Engineer: This site on the Mastrevirus capsid protein mixes greasy side chains with exposed backbone, much of it in loops. How does a nanobody cover the first while satisfying the hydrogen-bonding groups of the second?

The target sequence is: MSTRGKRIVTYKRDPERQKRQRKKKALGVSTWDDVARLAATPAISLRDRPSLQVAQFTWTQNKVPVVFNPGGTVYLMTMYPFGGSEAQRHANTTMTYKMSIGQEVQLDKAFYASCGMYYMQWWLVYDKASTGTLPATSTIFDTFYQNFPNTWTVARDVCHRFIVKRKWKTILTSNGVDISKPGQICAPAKQRVGVNKFFKKLGVKTEWKNSSTGDIGDIKSGALYLIGAPSHGVVCNVYGRFRVYFKSVGNQ

The starting nanobody is: QVQLVESGGALVQPGGSLRLSCAASGFTVRNYEMRWYRQAPGKEREWVAFILQPSGYTSYEDSVKGRFTISRDDARNTVYLQMNSLKPEDTAVYYCAKISYPPGRGIPVSWGQGTQVTVSS

The predicted pose of the binder on its target:
């Protein structure tokens, strides 16, 4: 398979004929609805390729931002409840391949009067041996320099368990000026930064329990975490919308 | 099924203390951001404090800093709000909330029924 600057296609699409496999195929049940839907479509000249399912998450639907504290915060991204919809898994094995991230990252206003440059360090981490609870960042990383999360690496005693799939920064600045006071002149600051990312070839395999919630407690093994840690002891507030692209894999 | 049951609300004198409890079932509190909110008559529900998953990092609304403490007991699957130096303006129904970010049309906030706290002489 080619890896040359285009998405890697090492996991070639199964020659499945169905372009949308969001129904009960992953439960070992093929429905006539899938066949009827394909049959009602004008003849398709291309070979059918399996479609990825899409789960979309929003931070936050209640308009309160997600807070990232010093020391870092961990969020589960592989949240696929059992069910029949596109956003729901149809089997107890899933593969997560792609993710889109749209974020607004804001320095907390308590830090506007501090003149400085800060960053939010981000990771996507594959936990190969998840246990039904979210790990702390200090379980995942060697966090010796609390203020400099760019220096954190996966701790040597757990490097077989936690795989960093992706890593990036969001740079934030504050001008340090109380603009309510007369005569103060400063350059504009990037206290709020929009971020868009798209990741391919994540290769996250999740084995699920027979329960239906899709949360961390429903996972036997294989979770994907989005982890963020602000630098220099600041706090960041984040809004975001995410799409996670996955496939329900045939069951036992 | 997710359930949150608050208890511990009472009538107290100014300067008094209360401890509110939020017993959770159907989920593990350590895995979720948990919050206390309050709603005074005729006002919108406002957040009071939160505790983050799984580290237990806490934060407070400015008017309650130094007086209120949020905590959780992972073994009992329970969240607490210790309220000290209570003032008449703390009078409200206090709600425990589970915060989640589910895909699609899942429920992002699960509420308890609330417990009444009244501070008056």
């Amino acid at each position: 398979m080619s890896t040359r600057g285009k998405r890697i296609v090492t996991y070639k699409r199964d020659p499945e004929r169905q372009k949308r496999q969001r129904k009960k195929k992953a439960l070992g049940v093929s429905t006539w609805d899938d066949v009827a839907r394909l049959a009602a479509t004008p003849a398709i000249s291309l070979r059918d390729r399996p479609s990825l399912q899409v789960a979309q998450f929003t931070w936050t639907q209640n308009k309160v931002p997600v807070v990232f504290n010093p020391g870092g915060t961990v969020y589960l991204m592989t949240m696929y409840p059992f069910g029949g919809s596109e956003a729901q898994r149809h089997a107890n094995t899933t593969m997560t391949y792609k993710m889109s991230i749209g974020q607004e990252v804001q320095l907390d206003k308590a830090f506007y009067a501090s003149c400085g440059m800060y960053y939010m360090q981000w990771w996507l981490v594959y936990d190969k041996a998840s246990t039904g609870t979210l790990p702390a960042t200090s379980t995942i990383f060697d966090t010796f320099y609390q203020n400099f999360p760019n220096t954190w690496t996966v701790a040597r005693d757990v490097c077989h368990r936690f795989i960093v799939k992706r890593k990036w920064k969001t740079i934030l600045t504050s001008n340090g000026v109380d603009i309510s006071k007369p005569g103060q002149i400063c350059a504009p600051a990037k206290q709020r930064v929009g971020v868009n990312k798209f990741f391919k070839k994540l290769g996250v395999k999740t084995e699920w329990k027979n329960s239906s919630t899709g949360d961390i407690g429903d996972i036997k093994s294989g979770a994907l975490y989005l982890i963020g840690a602000p630098s220099h002891g600041v706090v960041c507030n984040v809004y975001g919308r995410f799409r996670v692209y996955f496939k329900s894999v045939g069951n036992q | 099924q997710v359930q949150l049951v608050e208890s511990g609300g009472a009538l107290v004198q100014p300067g008094g203390s209360l401890r509110l409890s939020c017993a959770a079932s159907g989920f593990t509190v350590r895995n979720y951001e948990m919050r206390w909110y309050r709603q005074a008559p005729g006002k919108e529900r406002e957040w009071v404090a939160f505790i983050l998953q799984p580290s237990g990092y806490t934060s407070y609304e400015d008017s309650v800093k130094g007086r209120f403490t949020i905590s959780r007991d992972d073994a009992r699957n329970t969240v607490y709000l210790q309220m000290n130096s209570l003032k008449p303006e703390d009078t409200a129904v206090y709600y425990c909330a589970k915060i989640s970010y589910p895909p699609g049309r899942g429920i992002p906030v699960s509420w308890g029924q609330g417990t009444q706290v009244t501070v008056s002489s």

Analyst: Every structure and binding outcome here is computed, and none is measured. At the start, the binder's CDR1 loop hydrogen-bonds to target Gly132, Leu134 and Asp215, with residues numbered sequentially along each chain. CDR2 lies against target Val67, Asn69 and Val74, while CDR3 reaches target Gln56, Trp59 and Tyr75. Each trial is compared with the incumbent, the best design so far.

Engineer: Does binding get better or worse on changing proline 54 to alanine in CDR2?

Analyst: Better, by prediction, and the variant becomes the incumbent. Pro54 rests against target Leu134 and Ala136, whereas alanine keeps only Ala136. The pose shifts, bringing binder Trp47 and Phe50 onto target Val64, and binder Tyr57 onto target Val67. Removing the rigid ring may let the surrounding surface settle closer.

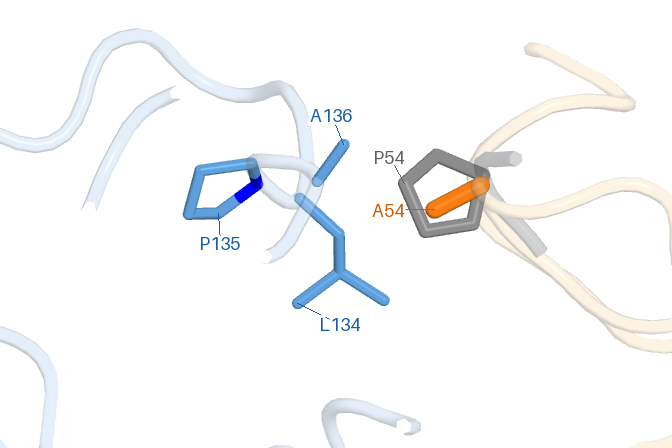
Proline 54 to alanine, with the old side chain gray, the new one orange, and target Leu134, Pro135 and Ala136 blue. In every panel, a dashed line is a polar contact in that particular model; the description keeps to bonds found in a majority of the models.

Engineer: Would tyrosine 101 to isoleucine, in CDR3, be worth keeping?

Analyst: No, predicted binding declines. Tyrosine nestles against target Trp59, Val66 and Tyr75, while isoleucine only grazes target Met79. The pose moves, and although binder Leu52 meets target Asn69, the contacts gained with Ala54 disappear. A short, branched side chain probably cannot span this patch as an aromatic ring does.

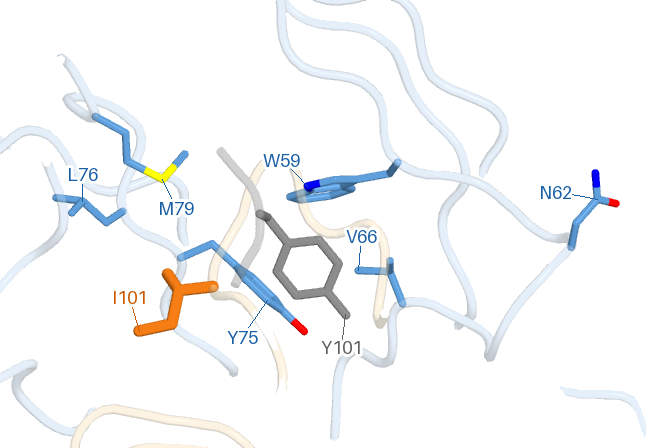
Tyrosine 101 to isoleucine, with target Trp59, Val66, Tyr75 and Met79.

Engineer: After changing glutamine 53 to phenylalanine in CDR2, how does the binder compare with the incumbent?

Analyst: It is predicted to bind far worse. Gln53 hydrogen-bonds to the backbone of target Val74 and leans on target Leu134. The variant has no reliable placement, so its contacts are unknown, but phenylalanine plainly lacks the chemistry for that hydrogen bond.

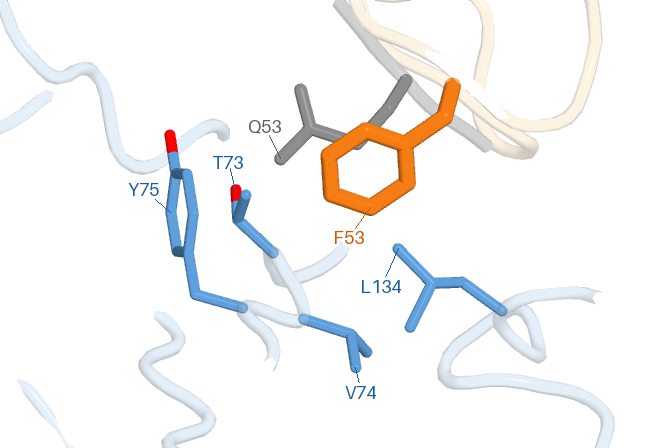
Glutamine 53 to phenylalanine, with target Val74, Tyr75 and Leu134.

Engineer: What's the verdict on serine 55 to arginine, also in CDR2?

Analyst: Strongly unfavourable, with much weaker modelled binding. Serine just brushes target Asn69 and Gly72, and with arginine no dependable pose emerges. There may be too little room beside this target loop for a long, charged side chain.

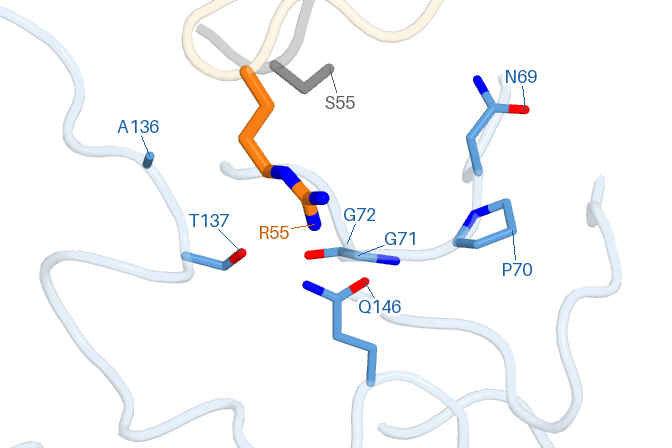
Serine 55 to arginine, with target Asn69, Pro70 and Gly72.

Engineer: Suppose the change is glycine 104 to tyrosine, in CDR3. What happens to binding?

Analyst: Computed binding decreases. Gly104 forms a backbone-to-backbone hydrogen bond with target Gln56. Tyrosine loses it and merely skims target Thr213, while binder Leu52 leaves target Val67. Having no side chain probably lets glycine bring its backbone close to the target strand.

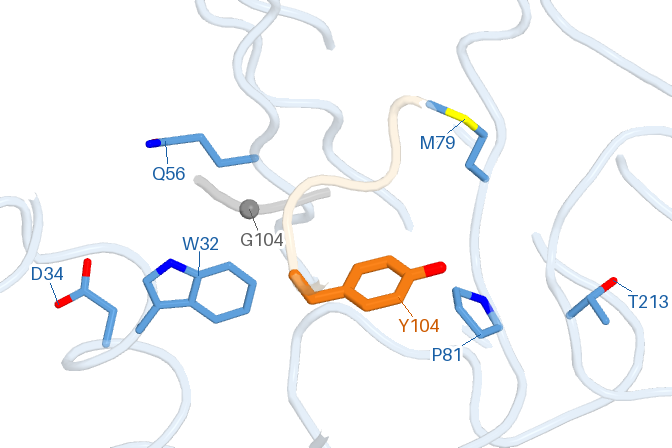
Glycine 104 to tyrosine, with target Gln56, Met79 and Thr213.

Engineer: Is binding better or worse with asparagine 31 to proline, in CDR1?

Analyst: Far worse, by prediction. Asn31 hydrogen-bonds to the backbone of target Gly132 and Leu134 and sits against target Thr133 and Ile216. The proline variant cannot be placed with confidence. It lacks the side-chain amide, and its ring may also distort the loop.

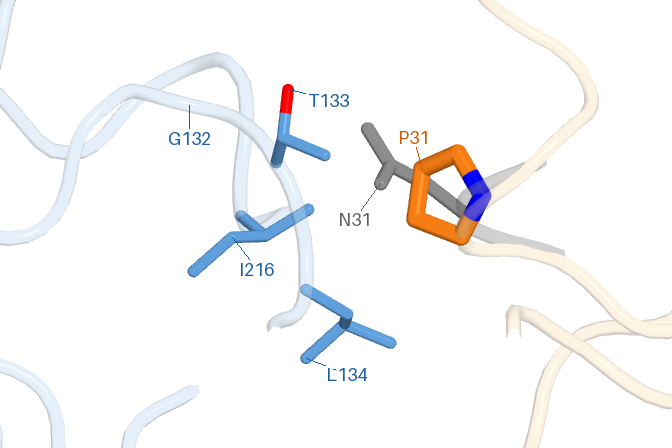
Asparagine 31 to proline, overlaid on the incumbent's pose, with target Gly132, Thr133, Leu134 and Ile216.

Engineer: Would serine 55 to valine be worth adopting?

Analyst: No, predicted binding falls steeply. Valine makes the same glancing contact with target Asn69 and Gly72 as serine, so the contacts don't explain the loss. Taken with arginine, it suggests that this position needs serine's small size, its hydroxyl, or both.

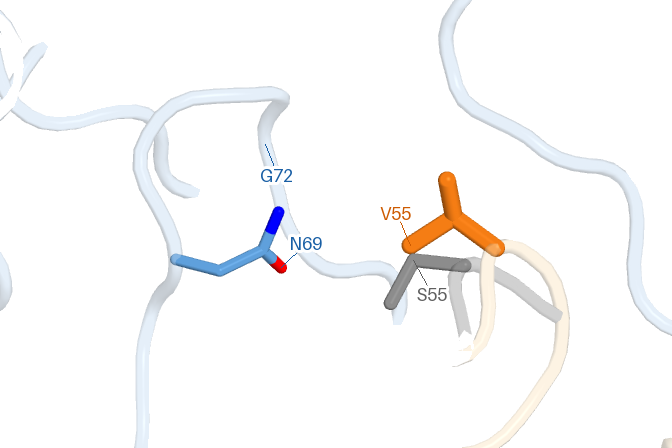
Serine 55 to valine, with target Asn69 and Gly72.

Engineer: How does glycine 104 to leucine compare with the incumbent?

Analyst: It is expected to bind worse. The backbone bond to target Gln56 goes, leucine finds no lasting partner, and binder Leu52 again loses target Val67. Aromatic and aliphatic replacements both lose ground, which supports a need for glycine's compactness or flexibility.

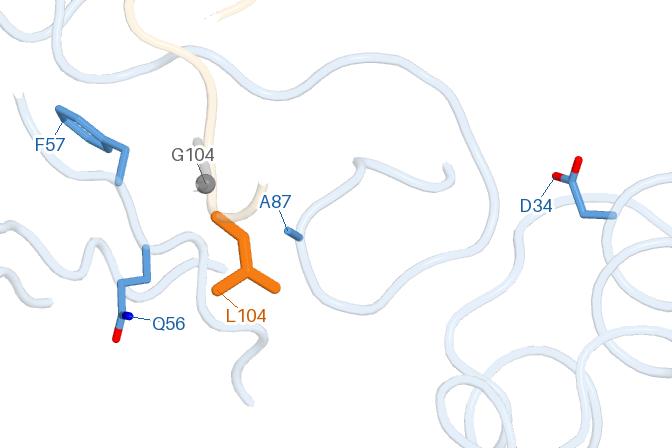
Glycine 104 to leucine, with target Gln56 and Phe57.

Engineer: What's the verdict on glutamine 53 to glutamate?

Analyst: Very unfavourable, with far weaker predicted binding. Glutamine's contacts with target Val74 and Leu134 give way to an uncertain pose. Glutamate has nearly the same shape, but it is charged and its side chain cannot donate a hydrogen bond. That points to the neutral amide as the useful feature.

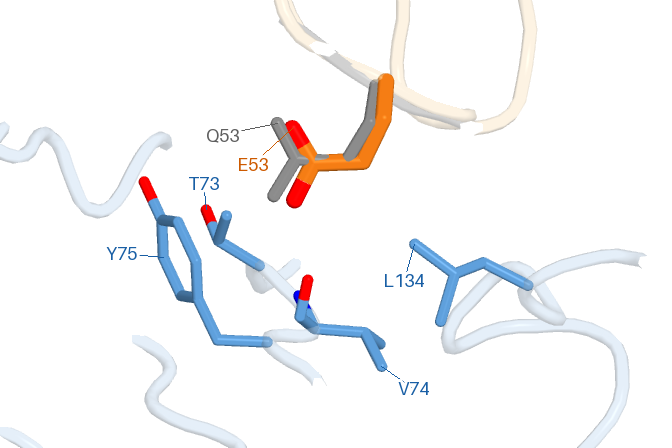
Glutamine 53 to glutamate, overlaid on the incumbent's pose, with target Val74 and Leu134.

Engineer: What happens to binding on changing asparagine 31 to glutamine?

Analyst: It decreases in the prediction. Glutamine keeps the backbone bond to target Leu134 and the contact with Thr133, but loses Gly132 and Ile216. Binder Tyr32 picks up target Ile216, while binder Leu52 loses target Val67. One extra methylene seems to put the amide out of position for bridging two backbone sites.

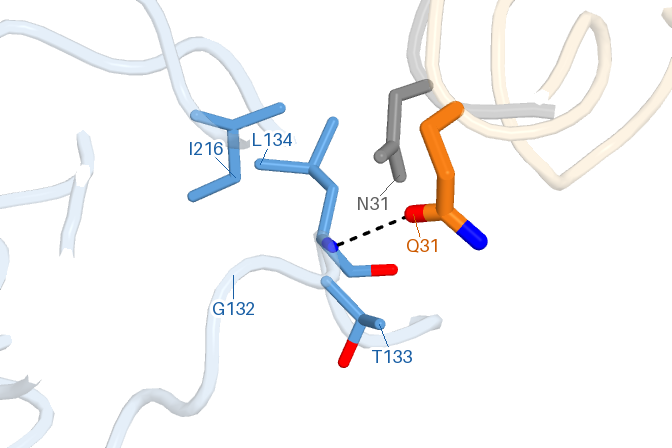
Asparagine 31 to glutamine, with target Gly132, Thr133, Leu134 and Ile216.

Engineer: With alanine 54 to lysine, does binding to the target weaken or strengthen?

Analyst: It weakens greatly, as modelled. Alanine fits against target Ala136, whereas the lysine variant has no trustworthy pose. Since alanine outranks both proline and lysine, a small side chain appears to suit this spot, though lysine's charge could also matter.

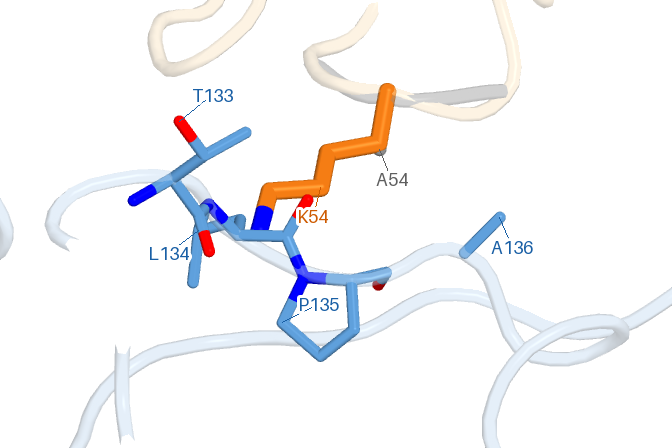
Alanine 54 to lysine, overlaid on the incumbent's pose, with target Leu134, Pro135 and Ala136.

Engineer: Would arginine 30 to tyrosine, in CDR1, be worth keeping?

Analyst: Yes, predicted binding improves, and Tyr30 joins Ala54 in the incumbent. Arginine's hydrogen bond to the backbone of target Leu134 is exchanged for packing against target Thr133, and binder Phe50 gains target Pro65. A ring lying on this loop may be worth more than a bond from a long, flexible residue.

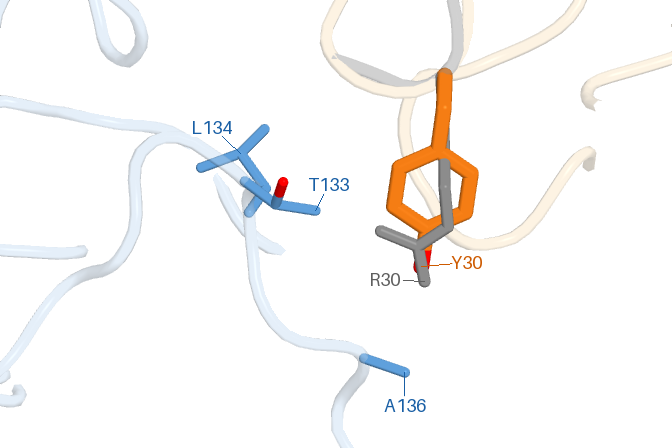
Arginine 30 to tyrosine, with target Thr133, Leu134 and Ala136.

Engineer: Following valine 109 to isoleucine, in CDR3, how does the binder compare?

Analyst: It is predicted to bind better, so Ile109 is carried forward too. Neither residue holds a consistent target contact. Elsewhere, binder Pro103 gains target Ala55, Phe57 and Met79, while binder Phe50 leaves target Pro65 and binder Asp62 loses a salt bridge with target Lys109. The benefit looks indirect, perhaps through the way CDR3 is supported.

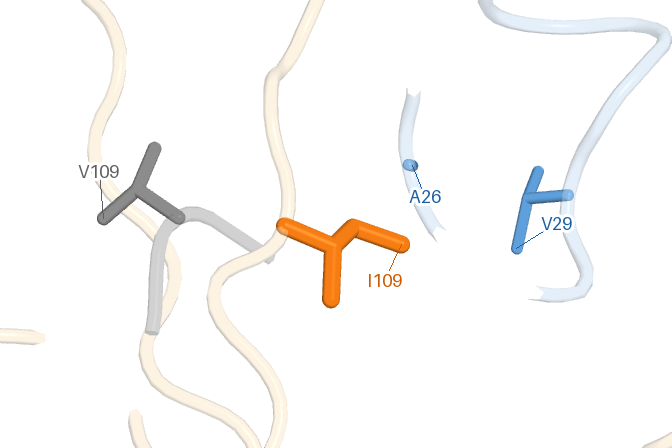
Valine 109 to isoleucine, with target Ala26 and Val29.

Engineer: What's the verdict on tyrosine 57 to phenylalanine, in CDR2?

Analyst: Neutral. Computed binding is about the same, and the incumbent keeps tyrosine. Both rings lie against target Val67, Asn69, Pro70 and Val235, so the hydroxyl appears to add little.

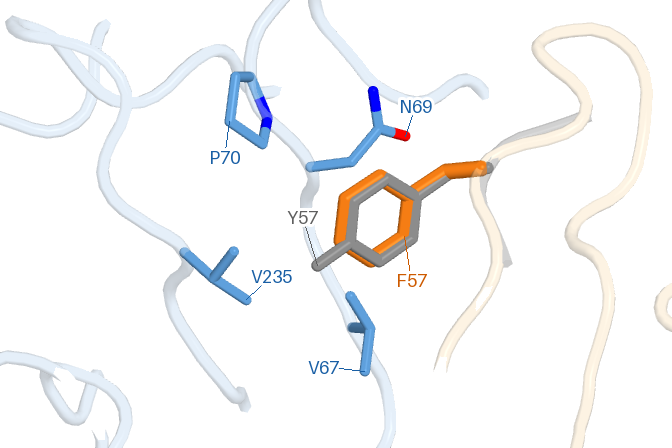
Tyrosine 57 to phenylalanine, with target Val67, Asn69, Pro70 and Val235.

Engineer: Suppose the change is glutamine 53 to leucine. What happens?

Analyst: Predicted binding drops sharply. Leucine keeps target Leu134 and adds Tyr75, but loses the backbone bond to Val74. Binder Asp62 also regains its salt bridge with target Lys109, yet these gains do not compensate. Like phenylalanine and glutamate, leucine lacks a side-chain hydrogen-bond donor, which is plausibly their shared problem.

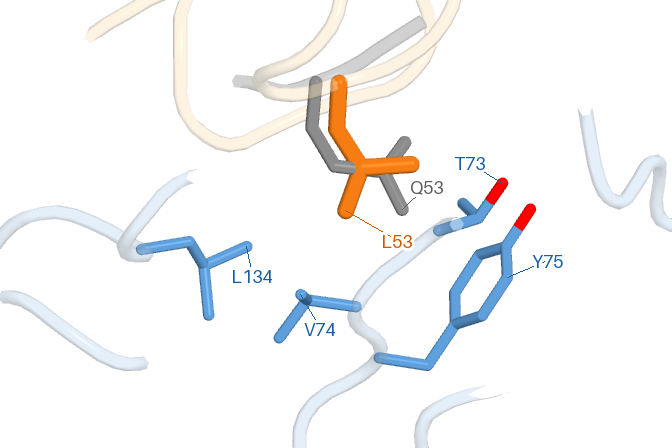
Glutamine 53 to leucine, with target Val74, Tyr75 and Leu134.

Engineer: Is binding better or worse with isoleucine 109 to tryptophan?

Analyst: Far worse, by prediction. Isoleucine has no stable target contact, and tryptophan only brushes target Thr3 and Asn62. The pose shifts, binder Pro103 loses target Phe57, and the backbone of binder Gly104 loses a hydrogen bond to target Thr58. The bulky ring probably displaces CDR3 from the target strand.

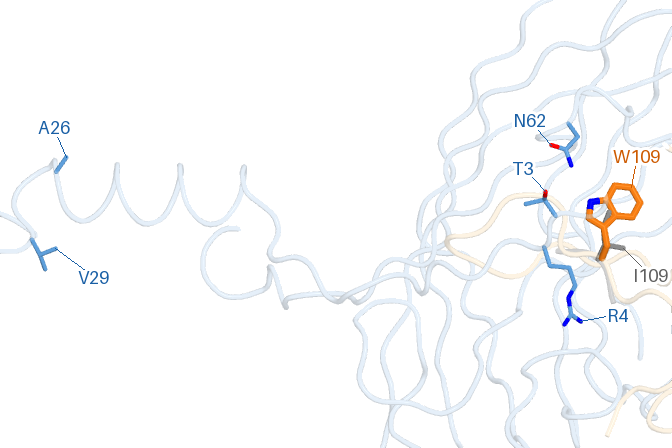
Isoleucine 109 to tryptophan, with target Thr3, Ala26, Val29 and Asn62.

Engineer: Which design ranks best overall?

Analyst: The one combining proline 54 to alanine, arginine 30 to tyrosine and valine 109 to isoleucine. Its predicted binding is far better than the starting design's, and its interface is modelled with confidence.

Its sequence is: QVQLVESGGALVQPGGSLRLSCAASGFTVYNYEMRWYRQAPGKEREWVAFILQASGYTSYEDSVKGRFTISRDDARNTVYLQMNSLKPEDTAVYYCAKISYPPGRGIPISWGQGTQVTVSS

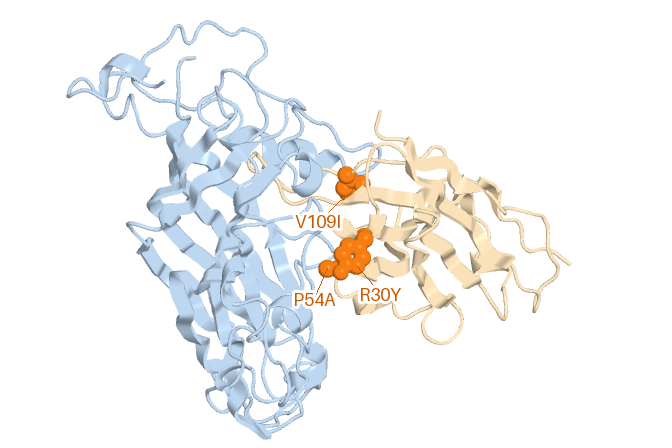
The whole final complex, with the target pale blue, the binder pale orange, and binder Tyr30, Ala54 and Ile109 as orange spheres.

Engineer: What does this target want from a binder?

Analyst: The predictions favour closely matched hydrogen bonds to its backbone: binder Asn31 to target Gly132 and Leu134, binder Gln53 to target Val74, and binder Gly104 to target Gln56. In the best design, binder Tyr32 and Ser55 also bond to target Asp215 and Asn69, respectively.

Around those bonds, they favour aromatic packing. Binder Tyr101 covers target Trp59, Val66 and Tyr75, binder Tyr30 lies on target Thr133, and either tyrosine or phenylalanine serves at binder position 57. Binder Trp47, Phe50 and Pro103 add hydrophobic contacts, though no trial changes those residues. Small residues suit the CDR2 turn, alanine at 54 and serine at 55, and isoleucine is the preferred size tried at 109.

On the binder, the predictions disfavour replacing the amides at 31 and 53, even with close relatives, trading the ring at 101 for isoleucine, enlarging 54, 55 or 104, and putting something as bulky as tryptophan at 109.